The starting design was a 71-residue minibinder that laid its first helix and third strand against an S-protein homolog from Dipteronia. All structures and effects described here came from computer prediction, and none was confirmed by experiment.

Target sequence: MDMGLNLKLFHVILVMTSIFKVTLAGWNTKNTLVIQNSFRSNANSLYVHCKSDGDGHDLGEHWLAAGQKLSWSFHLSFWSSTSYHCYVQWANKKKYFVAFNDSIYKCCDNNESLTWFVGNRALLALNQKKDGKNRFIIQLDWLDH

Starting design: MNAYEIFEVMVDIAKEVEGKSPVEQAKVSKRYLDNGIESIKIKNRKEDGKKIMTLDVKYDGEEYEHTFILN

In silico complex, binder last:
């Protein structure tokens, strides 16, 4: 067996394994969603109920005191879209909103955590555009049930 | 400050400077430069009869931009 052939074969295997690992890392990236109670008062709890649309993943009912967070993680599906919808209620204010879908994933860049802040002035999340400026995704219709 | 708190500051600035001259807006903005707020830029324009204000706030090395539609 040629010594140079074995070295070339080993080098090819090492390069292919490295490429394969990089590809799998991109598909295996963990995404984290957070719902945070941003009200300043503990006079009421923030009710939160989030569900996935596709796989029936139901996070159950949660009541958050001021400053508390609900956090969960998931991997993107290779074969189908991943989405989460949430219902939030504080006193007699309530809102249904899309907390995650393909558009939000593309807007928020990288597979890092996305936090929805729920407070008196807004229900908002931060995105970071490719120009390096942070902008807000704002849900402002607290009056719609 | 987190993102929600930065947004609250931007709302406070927009409300306080609305309707003021550029010189007065600069004076108001100067009072908000503290504790990690490095710069505040305000641009006013009119579009289709609506007054539009864009704030650009730099906090802890990050830029935050929001556009308010005024009356």
């Amino acid at each position: 067996m040629d010594m140079g052939l074995n070295l070339k074969l080993f080098h090819v295997i090492l390069v292919m394994t490295s490429i394969f690992k990089v590809t799998l890392a991109g598909w295996n990236t963990k995404n984290t969603l957070v719902i945070q109670n941003s009200f300043r008062s503990n006079a009421n709890s923030l009710y939160v109920h989030c569900k996935s649309d596709g796989d029936g993943h139901d996070l159950g009912e949660h009541w958050l005191a001021a400053g508390q967070k609900l956090s969960w993680s998931f991997h993107l599906s290779f074969w189908s879209s991943t989405s989460y919808h949430c219902y939030v209620q504080w006193a007699n204010k309530k809102k249904y909103f899309v907390a995650f879908n393909d558009s939000i994933y593309k807007c928020c860049d990288n597979n890092e955590s996305l936090t929805w802040f729920v407070g008196n002035r807004a229900l908002l999340a931060l995105n970071q555009k490719k120009d390096g400026k942070n902008r807000f995704i704002i849900q402002l219709d607290w009056l719609d049930h | 400050m987190n993102a929600y708190e930065i947004f609250e500051v931007m709302v406070d600035i927009a409300k306080e400077v609305e309707g003021k001259s550029p010189v007065e807006q600069a004076k108001v903005s100067k009072r908000y430069l503290d504790n990690g707020i490095e710069s505040i830029k305000i641009k006013n324009r009119k579009e289709d009869g609506k007054k539009i204000m864009t704030l650009d706030v730099k906090y802890d090395g990050e830029e935050y931009e929001h556009t308010f539609i005024l009356n």

On the binder's helix, N2, A3, Y4, F7 and M10 covered a largely hydrophobic patch that included the target's F117, A122, L124, L126 and F136. Beside it, the binder's E8 and D12 formed salt bridges with the target's R40 and R121, respectively. The binder's third strand, from E62 to H66, ran along the target's K133 to F136 and paired backbone to backbone with N134.

Each mutant was built from the current lead, initially the starting design, and compared with it. All mutations were in the binder; S38, R40 and residues numbered above 100 belong to the target.

## Mutant 1: Y4R, D56S, E65D

With Y4R, D56S and E65D, predicted binding was much weaker. Y4 had rested against the target's S38, F117, G119, A122 and L124 and hydrogen-bonded to the backbone of N120 and R121. Arginine, flexible and charged, only grazed S38. Both D56S, on the second strand, and E65D removed salt bridges to the target's K133, and D65 also lost the one to R135.

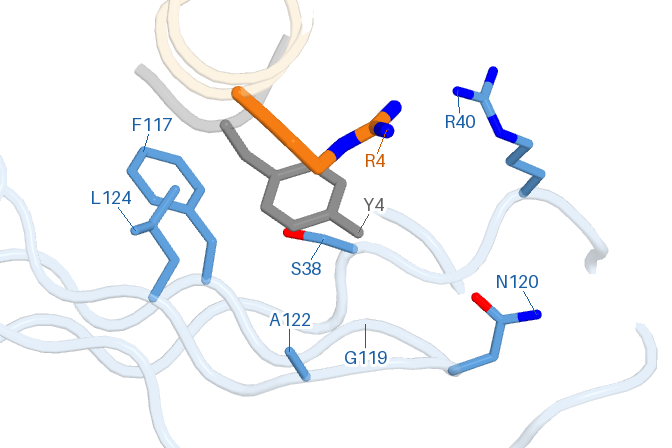
Y4R near the target's S38, F117 and L124, with the old side chain gray, the new one orange and target residues blue. Dashes in these pictures mark polar contacts in a single prediction; the description keeps to bonds found in a majority of the models.

## Mutant 2: E62M, E65D

Pairing E62M with E65D weakened predicted binding sharply. Methionine gave up the hydrogen bond from E62 to the target's N134 and lay against G132 instead. The shorter D65 kept its salt bridge to R135 and added backbone pairing with F136, but neither it nor D56 still held K133. These polar losses may have outweighed the gains.

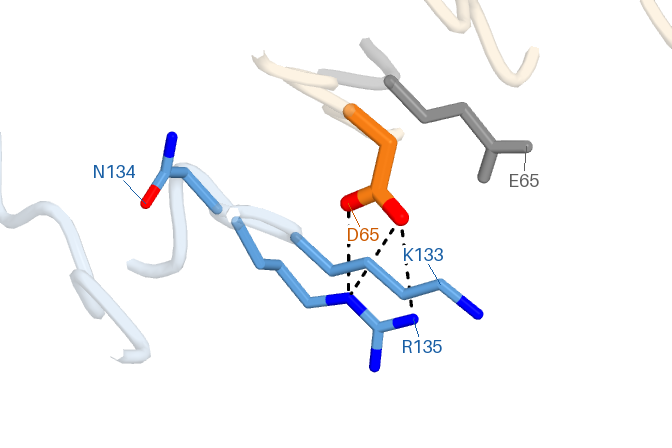
E65D beside the target's K133, N134 and R135.

## Mutant 3: Y4L, F7L

Y4L and F7L together made predicted binding far weaker. The binder could no longer be placed reliably, so its new contacts were unknown. F7 had sat against the target's A122, L124, F136 and I138, next to Y4. Leucine is also hydrophobic, but probably could not cover this surface as the rings had.

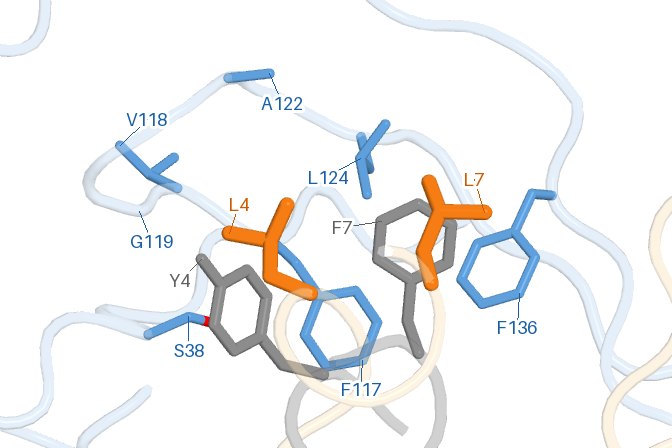
Y4L and F7L with the target's F117, A122, L124 and F136.

## Mutant 4: M10I, Y64I

Predicted binding fell steeply with M10I and Y64I. The long M10 side chain had reached from the helix to the target's F136, which the shorter, branched isoleucine no longer did consistently. On the strand, I64 touched N134 and F136 but lost the tyrosine's contact with L126. The binder's A3 also left L126, suggesting poorer coverage of that side of the patch.

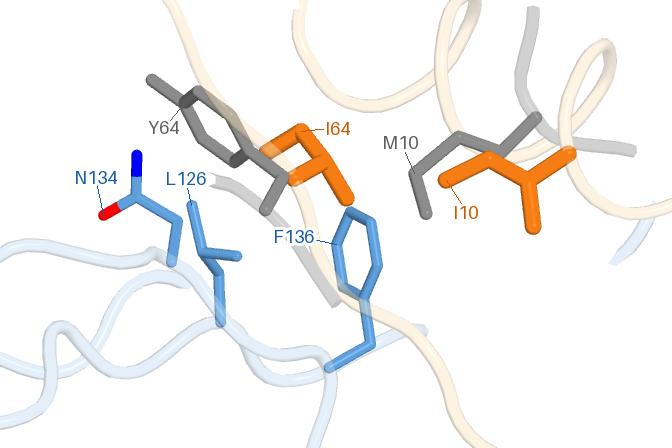
Y64I and M10I with the target's L126, N134 and F136.

## Mutant 5: Y4W, E65D

The mutant carrying Y4W and E65D was predicted to bind much more weakly. Tryptophan found hydrophobic partners in the target's F117, A122, L123 and L124, but lost S38, G119 and the hydrogen bonds to the N120 and R121 backbone. D65 again lost K133. A large ring alone may not have been enough at position 4.

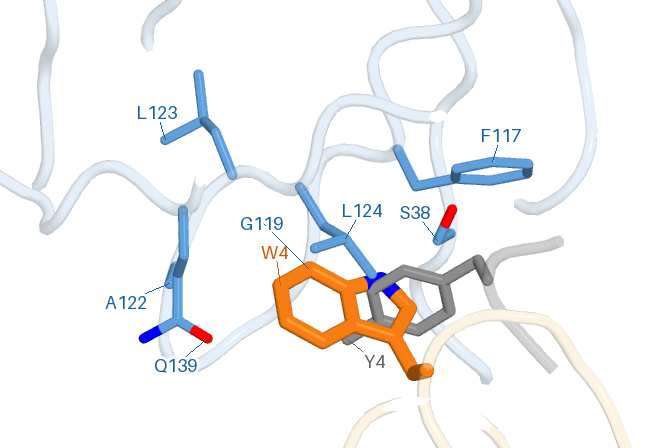
Y4W among the target's F117, A122, L123 and L124.

## Mutant 6: A3E, E8D

A3E combined with E8D gave far weaker predicted binding. No dependable placement emerged, leaving only the old contacts to reason from. A3 had sat against the target's F117 and L126, an unlikely home for a charge. E8 had formed a salt bridge with R40, which the shorter aspartate may have struggled to reach.

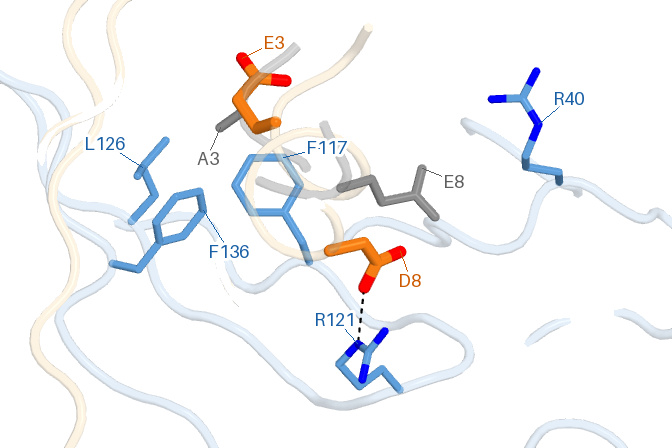
A3E and E8D with the target's R40, F117, R121 and L126.

## Mutant 7: E8D, H66R

For E8D with H66R, the prediction was considerably weaker binding. D8 formed a salt bridge with the target's R121 instead of R40, which passed to the binder's E5. R66 kept the histidine's contact with F136 and added a hydrogen bond to its backbone. However, the helix lost contacts with F117, L126 and A122, a possible source of the decline.

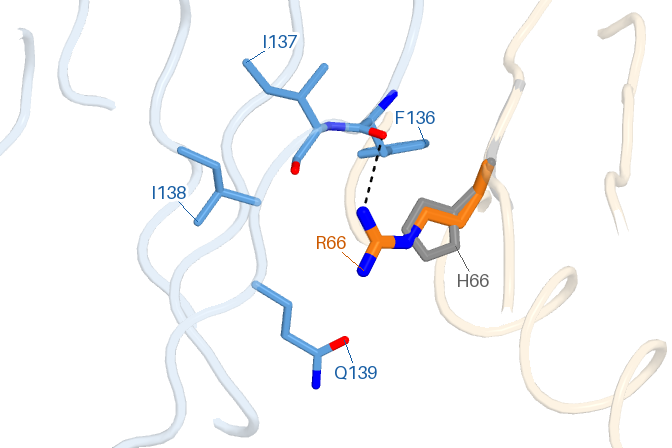
H66R near the target's F136 to Q139, with the old binder laid onto the new pose.

## Mutant 8: Y4L, D56F, E65D

Y4L, D56F and E65D left predicted binding far weaker. The binder shifted on the target, and L4 retained only F117 of the tyrosine's partners. F56 had no charge to offer the target's K133 and found no lasting contact, while D65 kept R135 but not K133. Both the helix and the strands had therefore lost contacts.

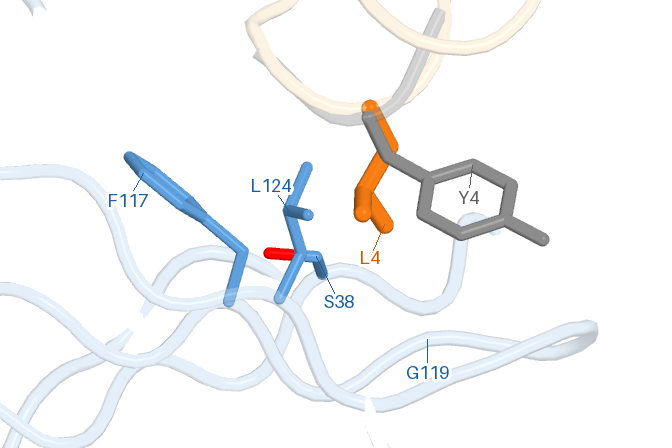
Y4L with the target's S38, F117, G119 and L124, with the old binder laid onto the new pose.

## Mutant 9: E8Q, E62K

Introducing E8Q and E62K produced much weaker predicted binding. Neutral Q8 hydrogen-bonded to the target's R121 but could not keep the salt bridge to R40, which the binder's E5 took over. K62 lost the hydrogen bond to N134 and only brushed that loop. Making the binder more positive probably suited this arginine- and lysine-rich site poorly.

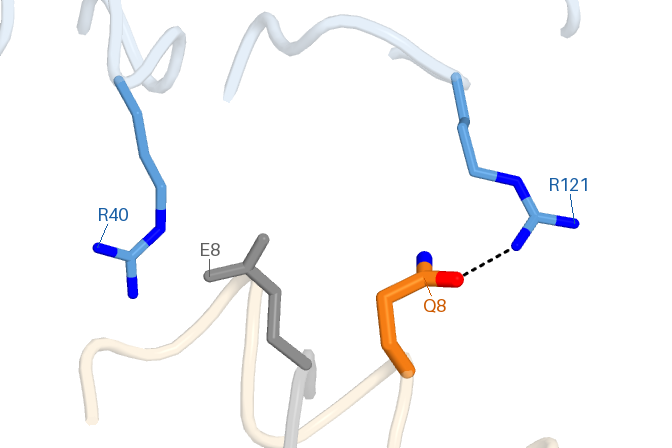
E8Q beside the target's R40 and R121.

## Mutant 10: Y4Q, E63W, Y64H

Predicted binding became far weaker with Y4Q, E63W and Y64H. The model settled on no trustworthy arrangement. Y4 had covered the target's F117 and L124, Y64 had covered L126, and both gave way to smaller, more polar residues. E63 had bonded to N134 through its backbone, so its replacement was a less obvious suspect.

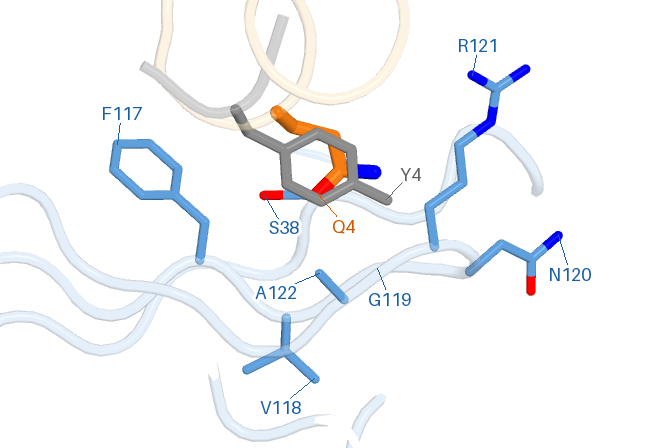
Y4Q near the target's S38 and F117 to A122, with the mutant laid onto the earlier design's pose.

## Mutant 11: I6L, F7L, D12K

The helix mutations I6L, F7L and D12K greatly weakened predicted binding. Position 6 had no stable target contact before or after. L7 still met the target's L124 and F136 but not A122 or I138, consistent with leucine being too small here. D12K reversed a charge and removed its salt bridge to R121.

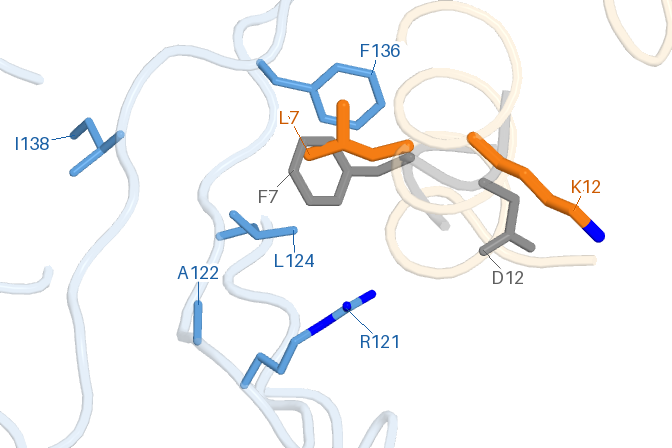
F7L and D12K with the target's R121, A122, L124, F136 and I138.

## Mutant 12: E63W, H66L

With E63W and H66L, predicted binding was weaker. W63 preserved the glutamate's contact with the target's K133 and its backbone hydrogen bonds to N134. L66 made only glancing contact with F136, where histidine had rested. That was the visible loss, although removing a negative charge beside K133 may also have mattered.

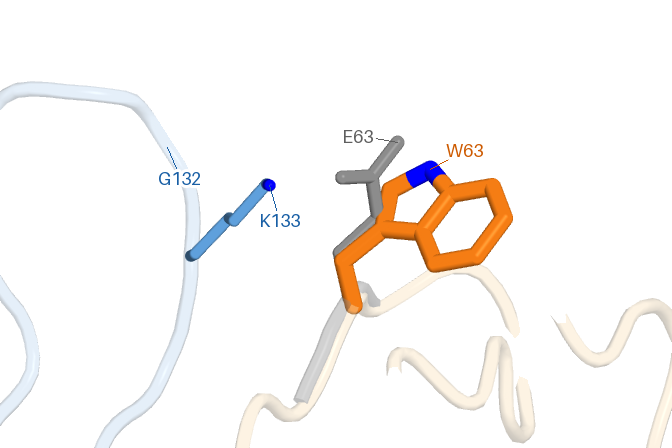
E63W next to the target's G132 and K133.

## Mutant 13: A3E, Y4A

A3E and Y4A yielded much weaker predicted binding. E3 still lay against the target's F117 and L126, placing a charge on a hydrophobic surface. A4, with neither ring nor hydroxyl, made only faint contact with L124, and the binder's E8 lost R40 to E5. The vacated tyrosine site was a likely contributor.

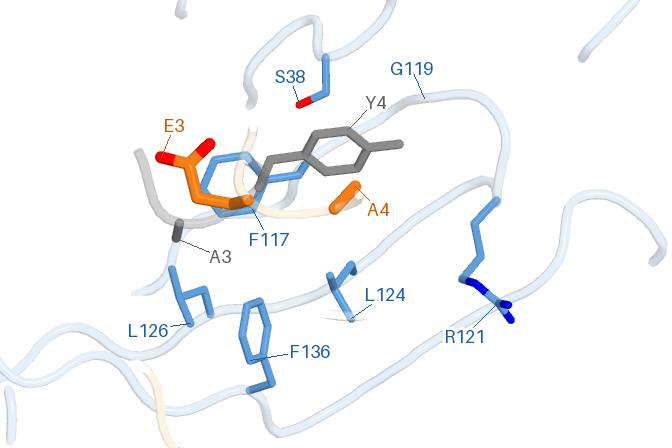
Y4A and A3E with the target's S38, F117, L124 and L126.

## Mutant 14: F7W, D12W, E65D

With F7W, D12W and E65D, predicted binding was stronger. W7 kept the target's A122, L124 and F136, gave up I138, and extended to R121 and Q139, hydrogen-bonding to the latter. W12 lost the salt bridge to R121 and gained no stable contact. D65 lost its salt bridges but added backbone pairing with F136, and the binder's E63 paired with G132.

The larger ring at position 7, with its hydrogen-bond donor, was the most plausible source of the gain, though it was not tested alone. This mutant became the current lead, carrying all three mutations forward.

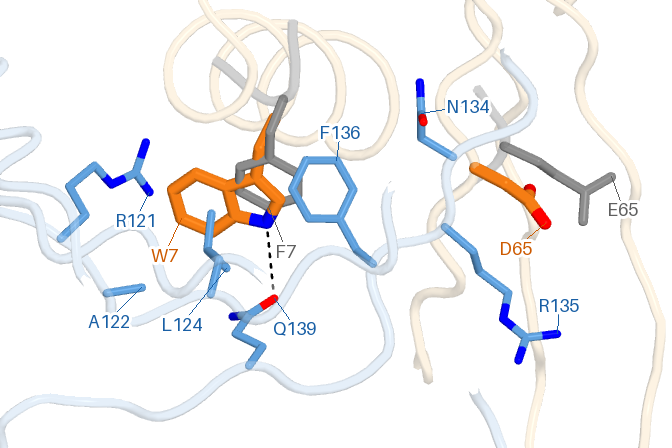
F7W and E65D with the target's R121, L124, R135, F136 and Q139.

## Mutant 15: Y4A, V11S

Adding Y4A and V11S made predicted binding much weaker. Alanine merely skimmed the target's S38, F117 and L124 and lost the hydrogen bonds to N120 and R121. S11 lost the valine's light touch on R121. The binder's W7 also lost A122 and its hydrogen bond to Q139, suggesting that Y4 had helped position the helix.

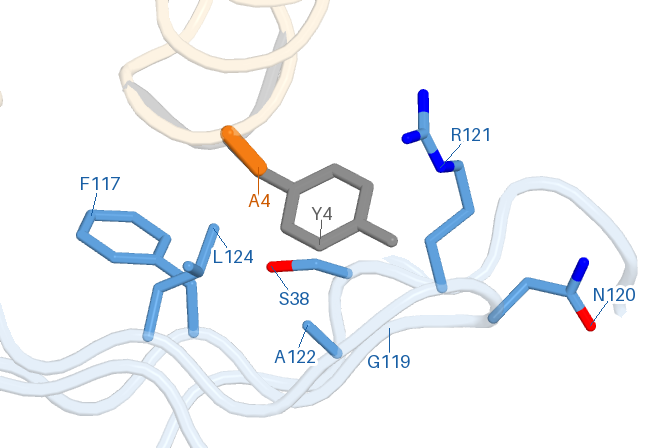
Y4A with the target's S38, F117, N120, R121 and L124.

## Mutant 16: W7L, E8D, H66Q

Far weaker binding was predicted for W7L, E8D and H66Q. The binder's position was too uncertain to read contacts from. In the current lead, W7 and H66 had both hydrogen-bonded to the target's Q139, while E8 held R40. Leucine could supply neither the broad ring nor its hydrogen bond, and the other two mutations changed the reach of polar side chains.

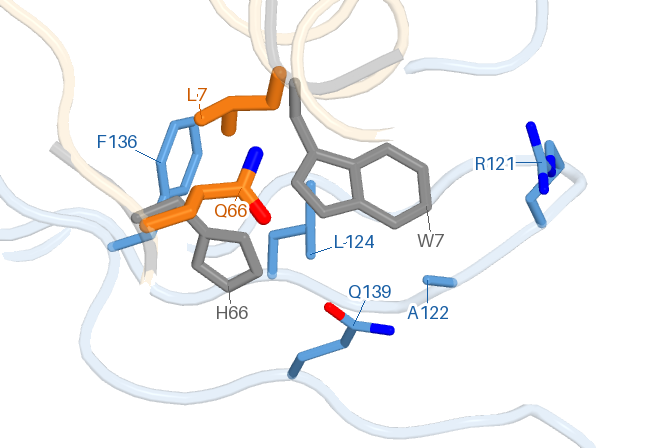
W7L and H66Q near the target's L124, F136 and Q139, with the mutant laid onto the earlier design's pose.

## Mutant 17: D65E, H66N

D65E and H66N strengthened predicted binding. The restored E65, like D65, paired with the backbone of the target's N134 and F136 and lay against R135. N66, like histidine, touched F136 and hydrogen-bonded to Q139. These unchanged contacts did not explain the gain. Both mutations were kept in the new current lead.

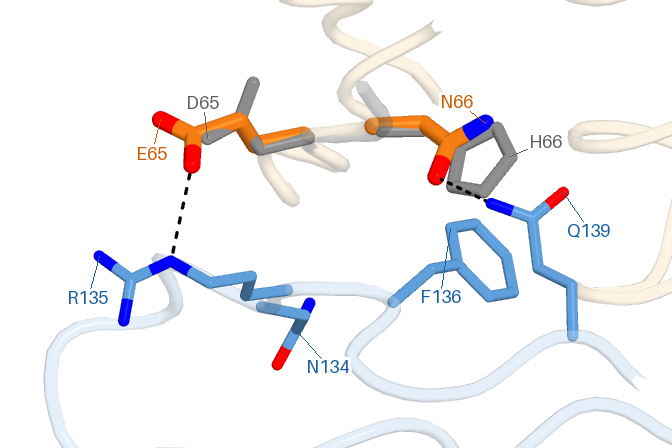
D65E and H66N with the target's N134, R135, F136 and Q139.

## Mutant 18: E8R, E63K, T67G

After E8R, E63K and T67G, predicted binding was far weaker. E8 had formed salt bridges with the target's R40 and R121, whereas R8 put a positive charge next to R121, probably causing repulsion. K63 kept its backbone bonds but lost contact with K133. G67 lost a marginal contact with Q139, and the binder's N66 stopped hydrogen-bonding to that residue.

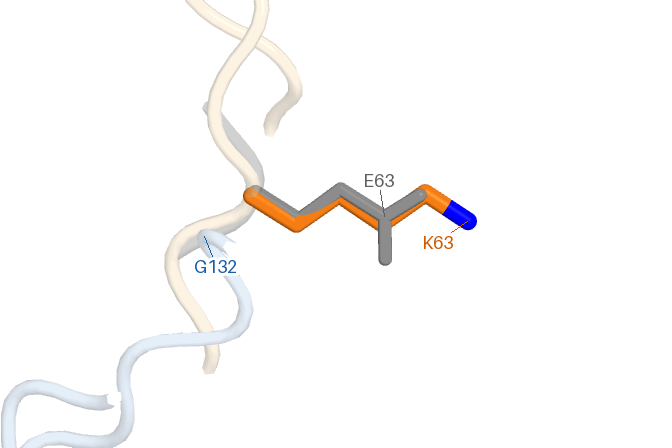
E63K near the target's G132, with the old binder laid onto the new pose.

## Mutant 19: A3V, E8S, N66F

The combination of A3V, E8S and N66F was predicted to bind far more weakly. No reliable complex was obtained. Serine lacked the charge for the target's R40 and R121, phenylalanine could not replace the side-chain hydrogen bond to Q139, and valine added bulk beside F117. Any of these could have contributed.

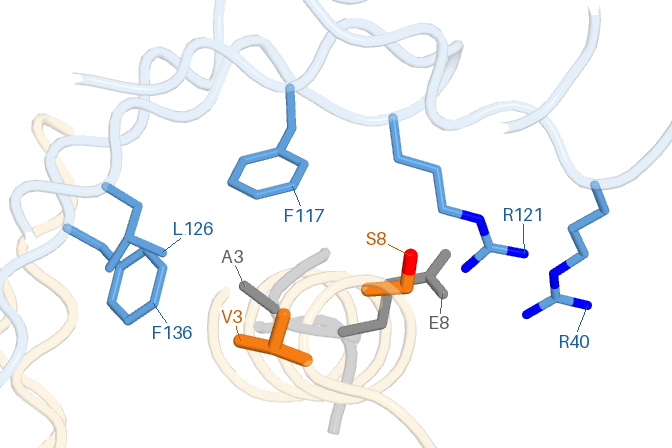
A3V and E8S with the target's R40, F117, R121 and L126.

## The final design

Mutant 17 was the best design overall, with a confidently modelled interface and stronger predicted binding than the start. It differed by F7W, D12W and H66N, since position 65 had returned to glutamate.

Final design: MNAYEIWEVMVWIAKEVEGKSPVEQAKVSKRYLDNGIESIKIKNRKEDGKKIMTLDVKYDGEEYENTFILN

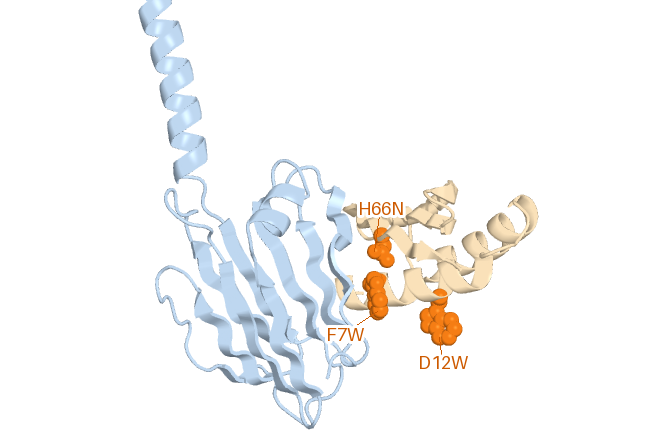
The whole final complex, with the target pale blue, the binder pale orange and side chains that differ from the start as orange spheres.

## What the target wanted

No mutation was tested alone, so these preferences were inferred from combinations. The predictions favored two aromatic anchors on the binder's helix. Tyrosine at position 4 covered the target's F117 and L124 while hydrogen-bonding to the backbone of N120 to A122, and every mutant replacing it had much weaker predicted binding. Tryptophan at position 7 spanned L124 and F136 and bonded to Q139. The binder's A3, M10 and Y64 completed the hydrophobic cover, while W12 had no evident interface role.

The predictions also favored glutamate at binder position 8, with the charge and reach for the target's R40 and R121, supported by the binder's E5. Along the third strand, they favored backbone pairing with the target's G132, N134 and F136, glutamates at 62, 63 and 65, and a compact polar residue such as asparagine at 66, facing Q139. The changes to avoid were replacing Y4, shrinking position 7 to leucine, shortening or neutralizing E8, and bringing positive charge near the target's R40, R121 or K133.